# Mutating an Antibody Fv Against 6-Carboxy-5,6,7,8-tetrahydropterin Synthase

The target is 6-carboxy-5,6,7,8-tetrahydropterin synthase, and the binder is an antibody Fv whose residues carry the prefix H: (heavy chain) or L: (light chain), numbered sequentially along each chain.

Target sequence: MGYLTRVVEFTATHRFPDQPEFAGATKDHSHRYRCLVTIKGAFDPARRGVMSLKAFDALLEREIVARFDGRHINEDIAAFAAGSWLATGEALAVYVWDRIVAAGLPQGVALHGVRIEESPHLYSEYYGER

Starting binder sequence: VH: QVQLQQSGPELVRPGASVKMSCKASGYTFTDYLMHWVKQRPGQALEWIGMISTYNGIATLNQKFRGKATLNVDKSSNTAYMQLSSLTSEDSAVYYCARFSTPTAYWGQGTTLTVSS VL: DIQMTQSPASLSASVGETVTITCRASENIENRLTWYQQKQGKSPQLLVYNANKLAEGVPSRFSGSGSGTQFSLKINSLQPEDFGGYFCQHSYSGKSTFGGGTKLEVK

The predicted pose of the binder on its target:
Amino acid sequence: MGYLTRVVEFTATHRFPDQPEFAGATKDHSHRYRCLVTIKGAFDPARRGVMSLKAFDALLEREIVARFDGRHINEDIAAFAAGSWLATGEALAVYVWDRIVAAGLPQGVALHGVRIEESPHLYSEYYGER
Amino acid sequence: QVQLQQSGPELVRPGASVKMSCKASGYTFTDYLMHWVKQRPGQALEWIGMISTYNGIATLNQKFRGKATLNVDKSSNTAYMQLSSLTSEDSAVYYCARFSTPTAYWGQGTTLTVSS
Amino acid sequence: DIQMTQSPASLSASVGETVTITCRASENIENRLTWYQQKQGKSPQLLVYNANKLAEGVPSRFSGSGSGTQFSLKINSLQPEDFGGYFCQHSYSGKSTFGGGTKLEVK
Repeated sequence: MGYLTRVVEFTATHRFPDQPEFAGATKDHSHRYRCLVTIKGAFDPARRGVMSLKAFDALLEREIVARFDGRHINEDIAAFAAGSWLATGEALAVYVWDRIVAAGLPQGVALHGVRIEESPHLYSEYYGER
Repeated sequence: QVQLQQSGPELVRPGASVKMSCKASGYTFTDYLMHWVKQRPGQALEWIGMISTYNGIATLNQKFRGKATLNVDKSSNTAYMQLSSLTSEDSAVYYCARFSTPTAYWGQGTTLTVSS
Repeated sequence: DIQMTQSPASLSASVGETVTITCRASENIENRLTWYQQKQGKSPQLLVYNANKLAEGVPSRFSGSGSGTQFSLKINSLQPEDFGGYFCQHSYSGKSTFGGGTKLEVK
């Protein structure tokens, strides 16, 4: 059983609802996000790793970077529109998890975790527990 | 290519209801909001509302509360708008639209004529 | 809600002239302003987003400017295909507001 982590980055803008508990974050602001995706599966040291790195990179570019980079999360992404999910690191991690699961991984490969880093000092993780 | 294909023209009597559709193709339907916009002949555009195609929650312009109802069907990639209690003021072209920088996509419009 | 005031409501010009259309927001909207062209009987077409960025395929004779509350769309050296309707849009928090529009007619 091997674990493989790939990191992608994107810049996106968001805001929180105009409510007292969100004071200071109710206007548009941007983060340079890092998204760490960890998969697990069998590998063969003589023949192959857990997953093709090319395929893994292509999946993450399509499902994460193309979706978020340069976007306004609340205006451009239906899951985070007003009345839907808040654009917290935790919710972004769940959203990314759901996208990867729906896109599918190769047989024998499972998603282990998604980590969203909003700043050097703040990250959120999701491991598939609902 | 992204396309928004709207249902055909409607001719209805006052007091009736009408349901029009907007079928999306060329992108993942549940990724983007769907907006609805009204344009009476020779007049400015009015925003009716938007719906999250992800969870079906709508936000309406207050002017259209009680008039318009928005829904989506994820399985057919189709957004719907129902207009109720129709009057001549509802005669207009209605657009669906996807407003997503750096792009904006509009349907071709559905003409609604309410006549006695 | 934010109101968008567009001027002029109509404008006559000749091919080769330069025209400017303006849009004023009732409060600061930073650069969240979009310009569309709309030919009679047709769906709107995106010209400019984020106040000053040209959409793909839009000729360079179009330009957008402004920030805050005052915005302009400039069309240099008008071509026959440029006559038609123009309007601005502001979107924030999922909601949209449109300017009243400008009809650009051949003199």

All structures and binding outcomes described here are computed predictions, not measurements.

## 1. H:S100D

The starting design is the first baseline. H:S100, in CDR-H3, sits lightly against target R71 and D76. The mutation replaces its small polar side chain with an acid.

Scoring H:S100D suggests essentially unchanged binding to the target, and the baseline stays as it was. H:D100 keeps only a light contact with R71. No salt bridge appears in the model, which may be why the added charge brings no predicted gain.

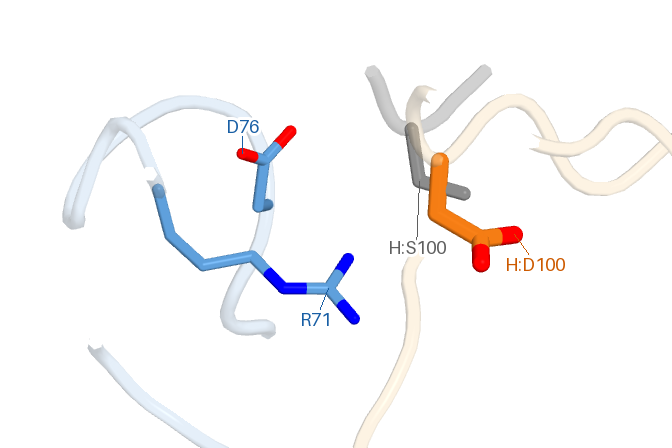
H:S100D beside target R71 and D76, with the old side chain in gray, the new one in orange and the target's residues in blue. Throughout, dashed lines are the polar contacts of just the one model drawn; some don't hold up in repeat predictions, and the text doesn't count them.

## 2. H:D31L + H:S52L

H:D31, in CDR-H1, forms salt bridges with target R67 and R99, and its backbone hydrogen-bonds to R67 and to the backbone of A78. H:S52, in CDR-H2, hydrogen-bonds to the backbone of A78. Both become leucine.

Predicted consequence of H:D31L + H:S52L: greatly weakened binding. The baseline is kept. The model gives neither leucine a reliable placement, so no new contacts can be read. A likely factor is that leucine offers neither charge nor hydrogen bonds, but the pair cannot be separated here.

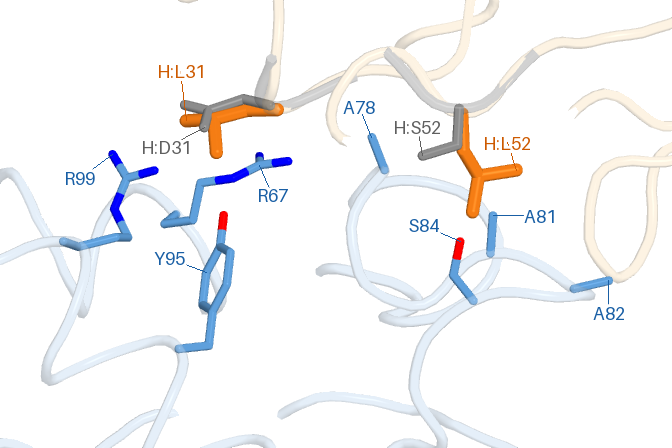
H:D31L and H:S52L laid onto the earlier design's pose, near target R67, A78, A81, A82, S84, Y95 and R99.

## 3. H:Y32P

H:Y32, in CDR-H1, hydrogen-bonds to target R67 and lays its aromatic side chain against it. Proline takes its place.

The H:Y32P variant's affinity for the target is estimated to be far lower than that of the baseline, which remains in use. The placement of H:P32 is too uncertain to interpret. Proline lacks tyrosine's aromatic ring and hydroxyl, so losing the R67 contact is a plausible cause.

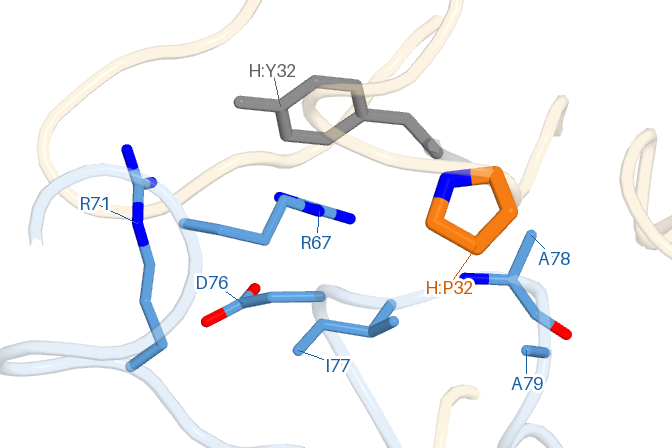
H:Y32P laid onto the earlier design's pose, near target R67, R71, D76, I77, A78 and A79.

## 4. H:Y32Q + H:I57V

The same tyrosine now becomes glutamine. Alongside it, H:I57 in CDR-H2, which rests against target G83, is shortened to valine.

Scoring H:Y32Q + H:I57V suggests poorer binding to the target, so the baseline does not change. H:Q32 makes only slight contact with D76 and A78, and H:V57 only slight contact with A82. L:Y92 gains a hydrogen bond to D28, while the backbone of H:D31 loses its bond to R67. The missing aromatic contact with R67 may contribute, though two mutations changed together.

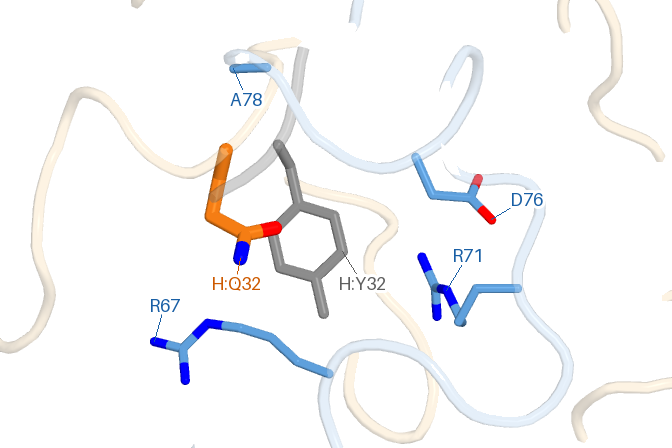
H:Y32Q near target R67, R71, D76 and A78.

## 5. H:Y54K

H:Y54, in CDR-H2, covers target A78, A79 and W85. Lysine replaces it.

Predicted consequence of H:Y54K: greatly weakened binding. The baseline carries on unaltered. The lysine has no dependable position in the model. A charged side chain is probably a poor match for a surface made of two alanines and a tryptophan.

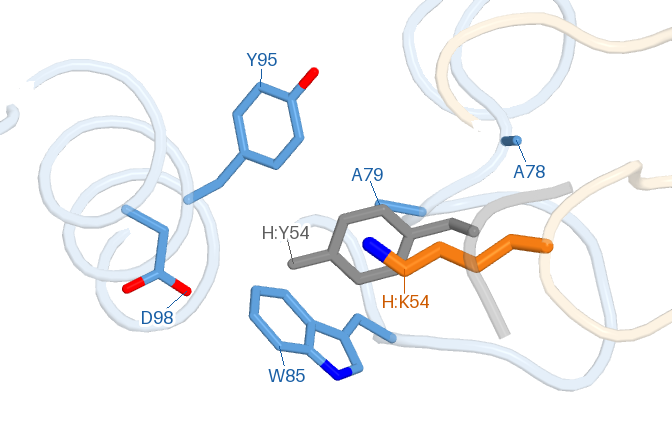
H:Y54K near target A78, A79, W85, Y95 and D98.

## 6. H:D31I

H:D31 is tested alone, with isoleucine replacing the acid that bridges target R67 and R99.

The H:D31I variant's affinity for the target is estimated to be lower than that of the baseline, which is retained. H:I31 still lies against both arginines, and its backbone still bonds that of A78. What disappears is the negative charge, and with it the salt bridges, which is the likeliest reason for the predicted loss.

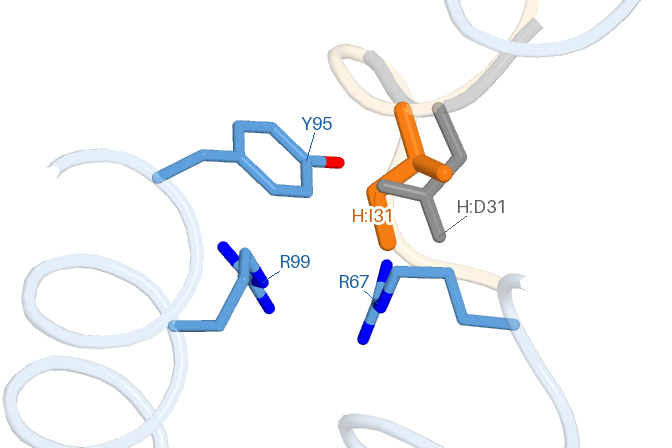
H:D31I near target R67, Y95 and R99.

## 7. H:Y32I + L:Y92Q

H:Y32, the tyrosine on target R67, becomes isoleucine. L:Y92, in CDR-L3, lies against target R15 and becomes glutamine.

Scoring H:Y32I + L:Y92Q suggests poorer binding to the target, and the baseline stands. H:I32 grazes D76 and A78, and L:Q92 grazes R15 and E75. H:D31 gains a hydrogen bond to Y95 but loses its backbone bond to R67, while H:S100 gains one to R71. Two aromatic side chains facing arginines are gone, a possible cause that cannot be assigned to either position.

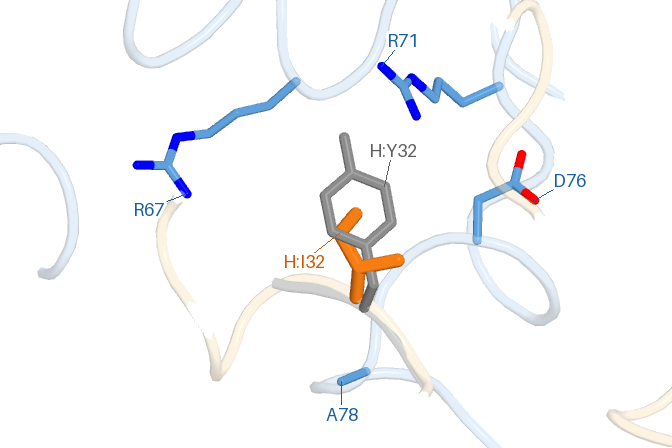
H:Y32I near target R67, R71, D76 and A78.

## 8. H:D31S + H:S100H

H:D31 becomes serine, which is polar but uncharged. H:S100, lightly placed by target R71 and D76, becomes histidine.

Predicted consequence of H:D31S + H:S100H: weakened binding. The baseline is unchanged. H:S31 hydrogen-bonds to R67 and Y95 and keeps its backbone bond to A78. H:H100 hydrogen-bonds to R71 and rests on R71 and D76, but H:Y32 no longer lies against R67. The new hydrogen bonds may not make up for the lost charge at H:31.

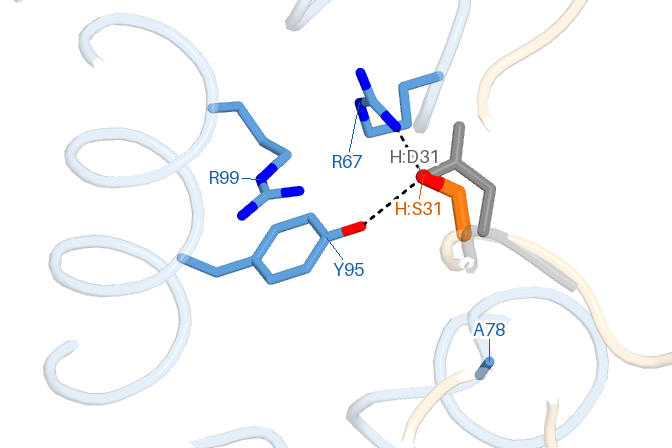
H:D31S near target R67, A78, Y95 and R99.

## 9. H:Y54L + H:P102R

H:Y54, over target A78, A79 and W85, becomes leucine. H:P102, in CDR-H3 and only lightly touching R71, becomes arginine.

The H:Y54L + H:P102R variant's affinity for the target is estimated to be higher than that of the baseline. Both mutations are carried forward. H:L54 sits on A79. H:R102 hydrogen-bonds to the backbone of D69, despite lying near the like-charged R71. H:T101 exchanges its backbone bond to R71 for bonds to D76 and to the backbone of H72. These added polar contacts may help, but the share owed to each mutation is unknown.

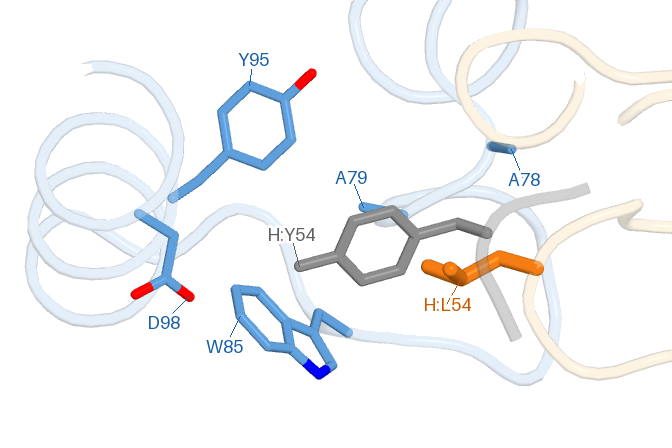
H:Y54L near target A78, A79, W85, Y95 and D98.

## 10. H:Y32N + L:Y92N

In the new baseline, H:Y32 still lies against target R67 and L:Y92 against R15. Both become asparagine.

Scoring H:Y32N + L:Y92N suggests poorer binding to the target, so the baseline holds. H:N32 hydrogen-bonds to the backbone of D76, and L:N92 lightly meets R15 and E75. Elsewhere, H:D31 gains a salt bridge with R67, H:S100 a hydrogen bond to R71, and H:T101 a contact with G70. Despite these gains, the loss of two aromatic contacts may dominate.

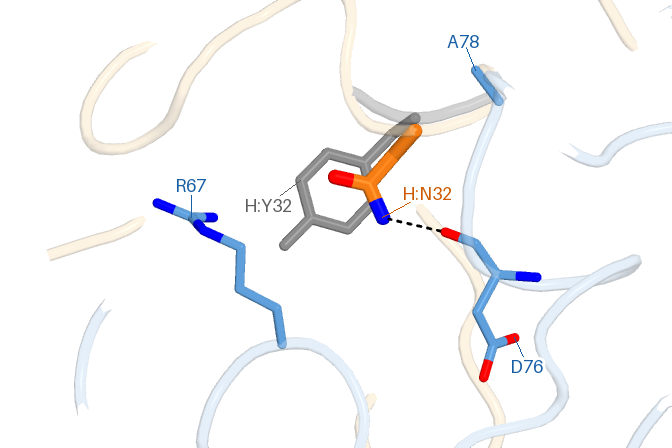
H:Y32N near target R67, D76 and A78.

## 11. H:S52V + L:Y92E

H:S52 now makes only light contact with target A78 and S84, and it becomes valine. L:Y92, against R15, becomes glutamate.

Predicted consequence of H:S52V + L:Y92E: weakened binding. The baseline is not replaced. H:V52 rests on A78, while L:E92 lightly touches R15 and E75. Glutamate could attract R15 but repel the like-charged E75, one possible reason. The contacts do not show which mutation matters more.

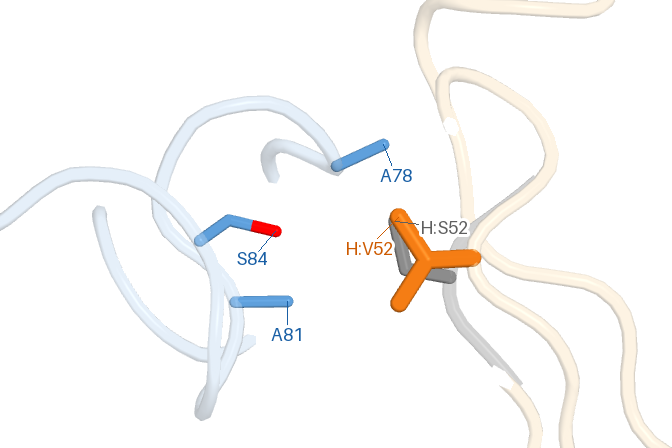
H:S52V near target A78, A81 and S84.

## 12. H:S52N

The same serine is changed alone, to asparagine, from its light contact with target A78 and S84.

The H:S52N variant's affinity for the target is estimated to be higher than that of the baseline, and the mutation is carried forward. H:N52 hydrogen-bonds to S84 and to the backbone of A78 and A82, and also rests on A78. Its neighbor H:N55 gains bonds to the backbone of A82 and G83. Asparagine's larger polar side chain probably suits this stretch of exposed backbone.

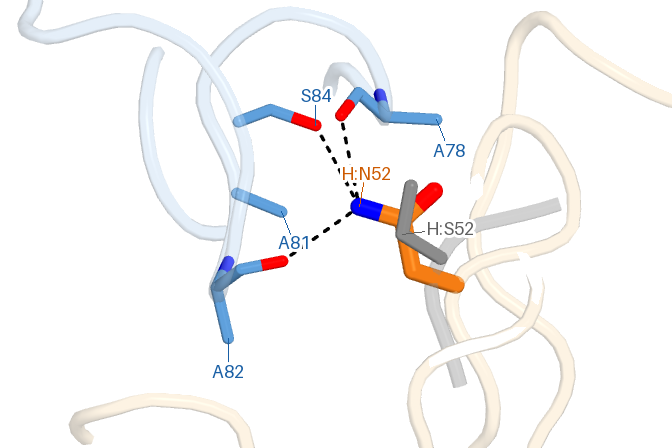
H:S52N near target A78, A81, A82 and S84.

## 13. H:S100H + H:T101K

H:S100 rests on target D76. H:T101 lies against R71 and hydrogen-bonds to the backbone of H72 and to D76, which its own backbone also bonds. They become histidine and lysine.

Scoring H:S100H + H:T101K suggests much poorer binding to the target, and the baseline stays. H:H100 bonds to R71 and lies on it, but H:K101 only skims G70 and R71. H:D31 gains a salt bridge with R67, while H:R102 loses its bond to D69 and L:G94 its backbone bond to E75. Placing lysine's positive charge beside R71 is a probable handicap.

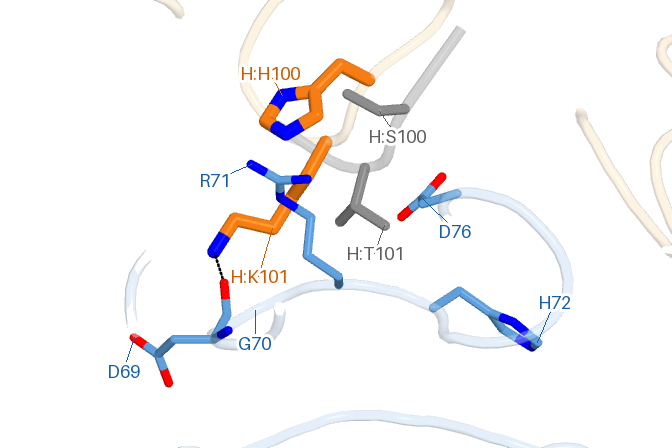
H:T101K and H:S100H near target D69, G70, R71, H72 and D76.

## 14. H:F99Q + H:R102K

H:F99, in CDR-H3, has no steady contact with the target and becomes glutamine. H:R102, bonded to the backbone of target D69 but close to R71, becomes lysine.

Predicted consequence of H:F99Q + H:R102K: strengthened binding. Both mutations join the baseline. H:Q99 lightly touches E75. H:K102 keeps the bond to D69's backbone and rests on G70, with no close approach to R71 noted. Less repulsion between like charges may help, though H:F99Q could also contribute.

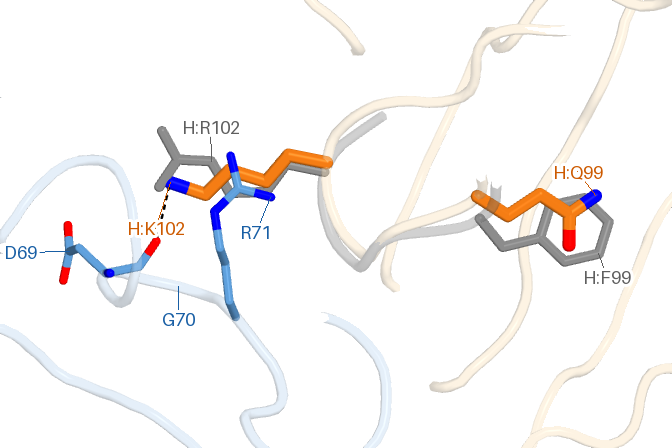
H:R102K and H:F99Q near target D69, G70 and R71.

## 15. H:D31H + H:T101K

H:D31, with its salt bridge to target R99 and backbone bonds to R67 and A78, becomes histidine. H:T101, bonded to H72 and D76 as before, becomes lysine.

The H:D31H + H:T101K variant's affinity for the target is estimated to be far lower than that of the baseline, which is kept. H:H31 bonds to Y95 and to the backbone of R67, and lies against R67, I77 and Y95. H:K101 rests on G70, R71 and H72 and keeps its backbone bond to D76. H:K102 gains a salt bridge with D69 and H:T103 a bond to R71, but H:Y32 leaves R67 and H:R98 comes near R71. Losing the acid while adding positive charge near arginines is a likely problem.

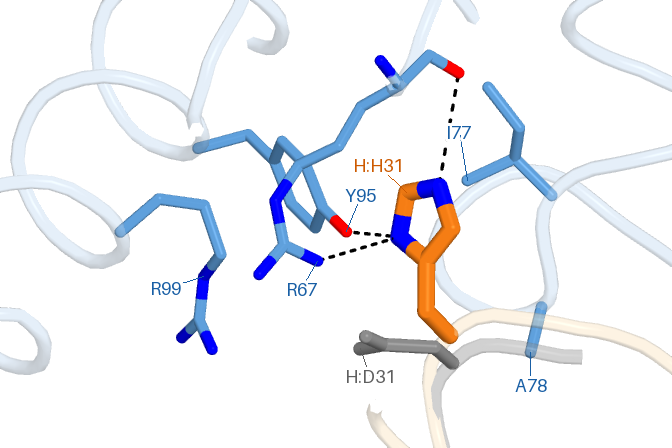
H:D31H near target R67, I77, A78, Y95 and R99.

## The final design

The best design is the baseline from candidate 14. It differs from the start by H:S52N, H:Y54L, H:F99Q and H:P102K, and is predicted to bind far better than the starting design.

Final binder sequence: VH: QVQLQQSGPELVRPGASVKMSCKASGYTFTDYLMHWVKQRPGQALEWIGMINTLNGIATLNQKFRGKATLNVDKSSNTAYMQLSSLTSEDSAVYYCARQSTKTAYWGQGTTLTVSS VL: DIQMTQSPASLSASVGETVTITCRASENIENRLTWYQQKQGKSPQLLVYNANKLAEGVPSRFSGSGSGTQFSLKINSLQPEDFGGYFCQHSYSGKSTFGGGTKLEVK

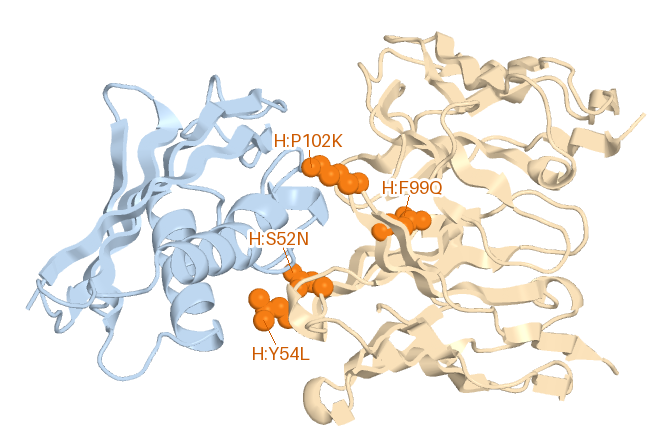
The whole final complex, with the target in pale blue, the binder in pale orange and the side chains that differ from the start as orange spheres.

## What this target wants from a binder

The predictions favor an acid at H:31, facing target R67 and R99. Isoleucine alone scores worse there, and leucine, serine and histidine do so alongside other mutations. They favor an aromatic side chain at H:32 against R67: proline alone fares far worse, and glutamine, isoleucine and asparagine also lose in paired tests.

At H:52, a polar side chain that can hydrogen-bond around A78, A82 and S84 is favored, with asparagine supported by a test of its own. At H:54, an apolar side chain over A78 and A79 looks suitable and lysine should be avoided, although leucine was tested only with H:P102R.

In CDR-H3, threonine at H:101 appears worth keeping for its bonds to H72 and D76, since lysine there appears in two far weaker candidates, each with a second mutation. A positive side chain at H:102 can reach D69, and lysine may suit it better than arginine, but both were tested in pairs. H:100 tolerates aspartate without gain, and histidine there appears only in losing pairs.

On the light chain, tyrosine at L:92 against R15 is the cautious choice, because its three replacements were all tested with other mutations. L:R32, which pairs with D28, and the backbone bonds from L:S93 and L:G94 to E75 were never mutated, so their importance is inferred from contacts alone. Overall, the predictions favor negative charge near R67 and R99, and advise against extra positive charge crowding R71.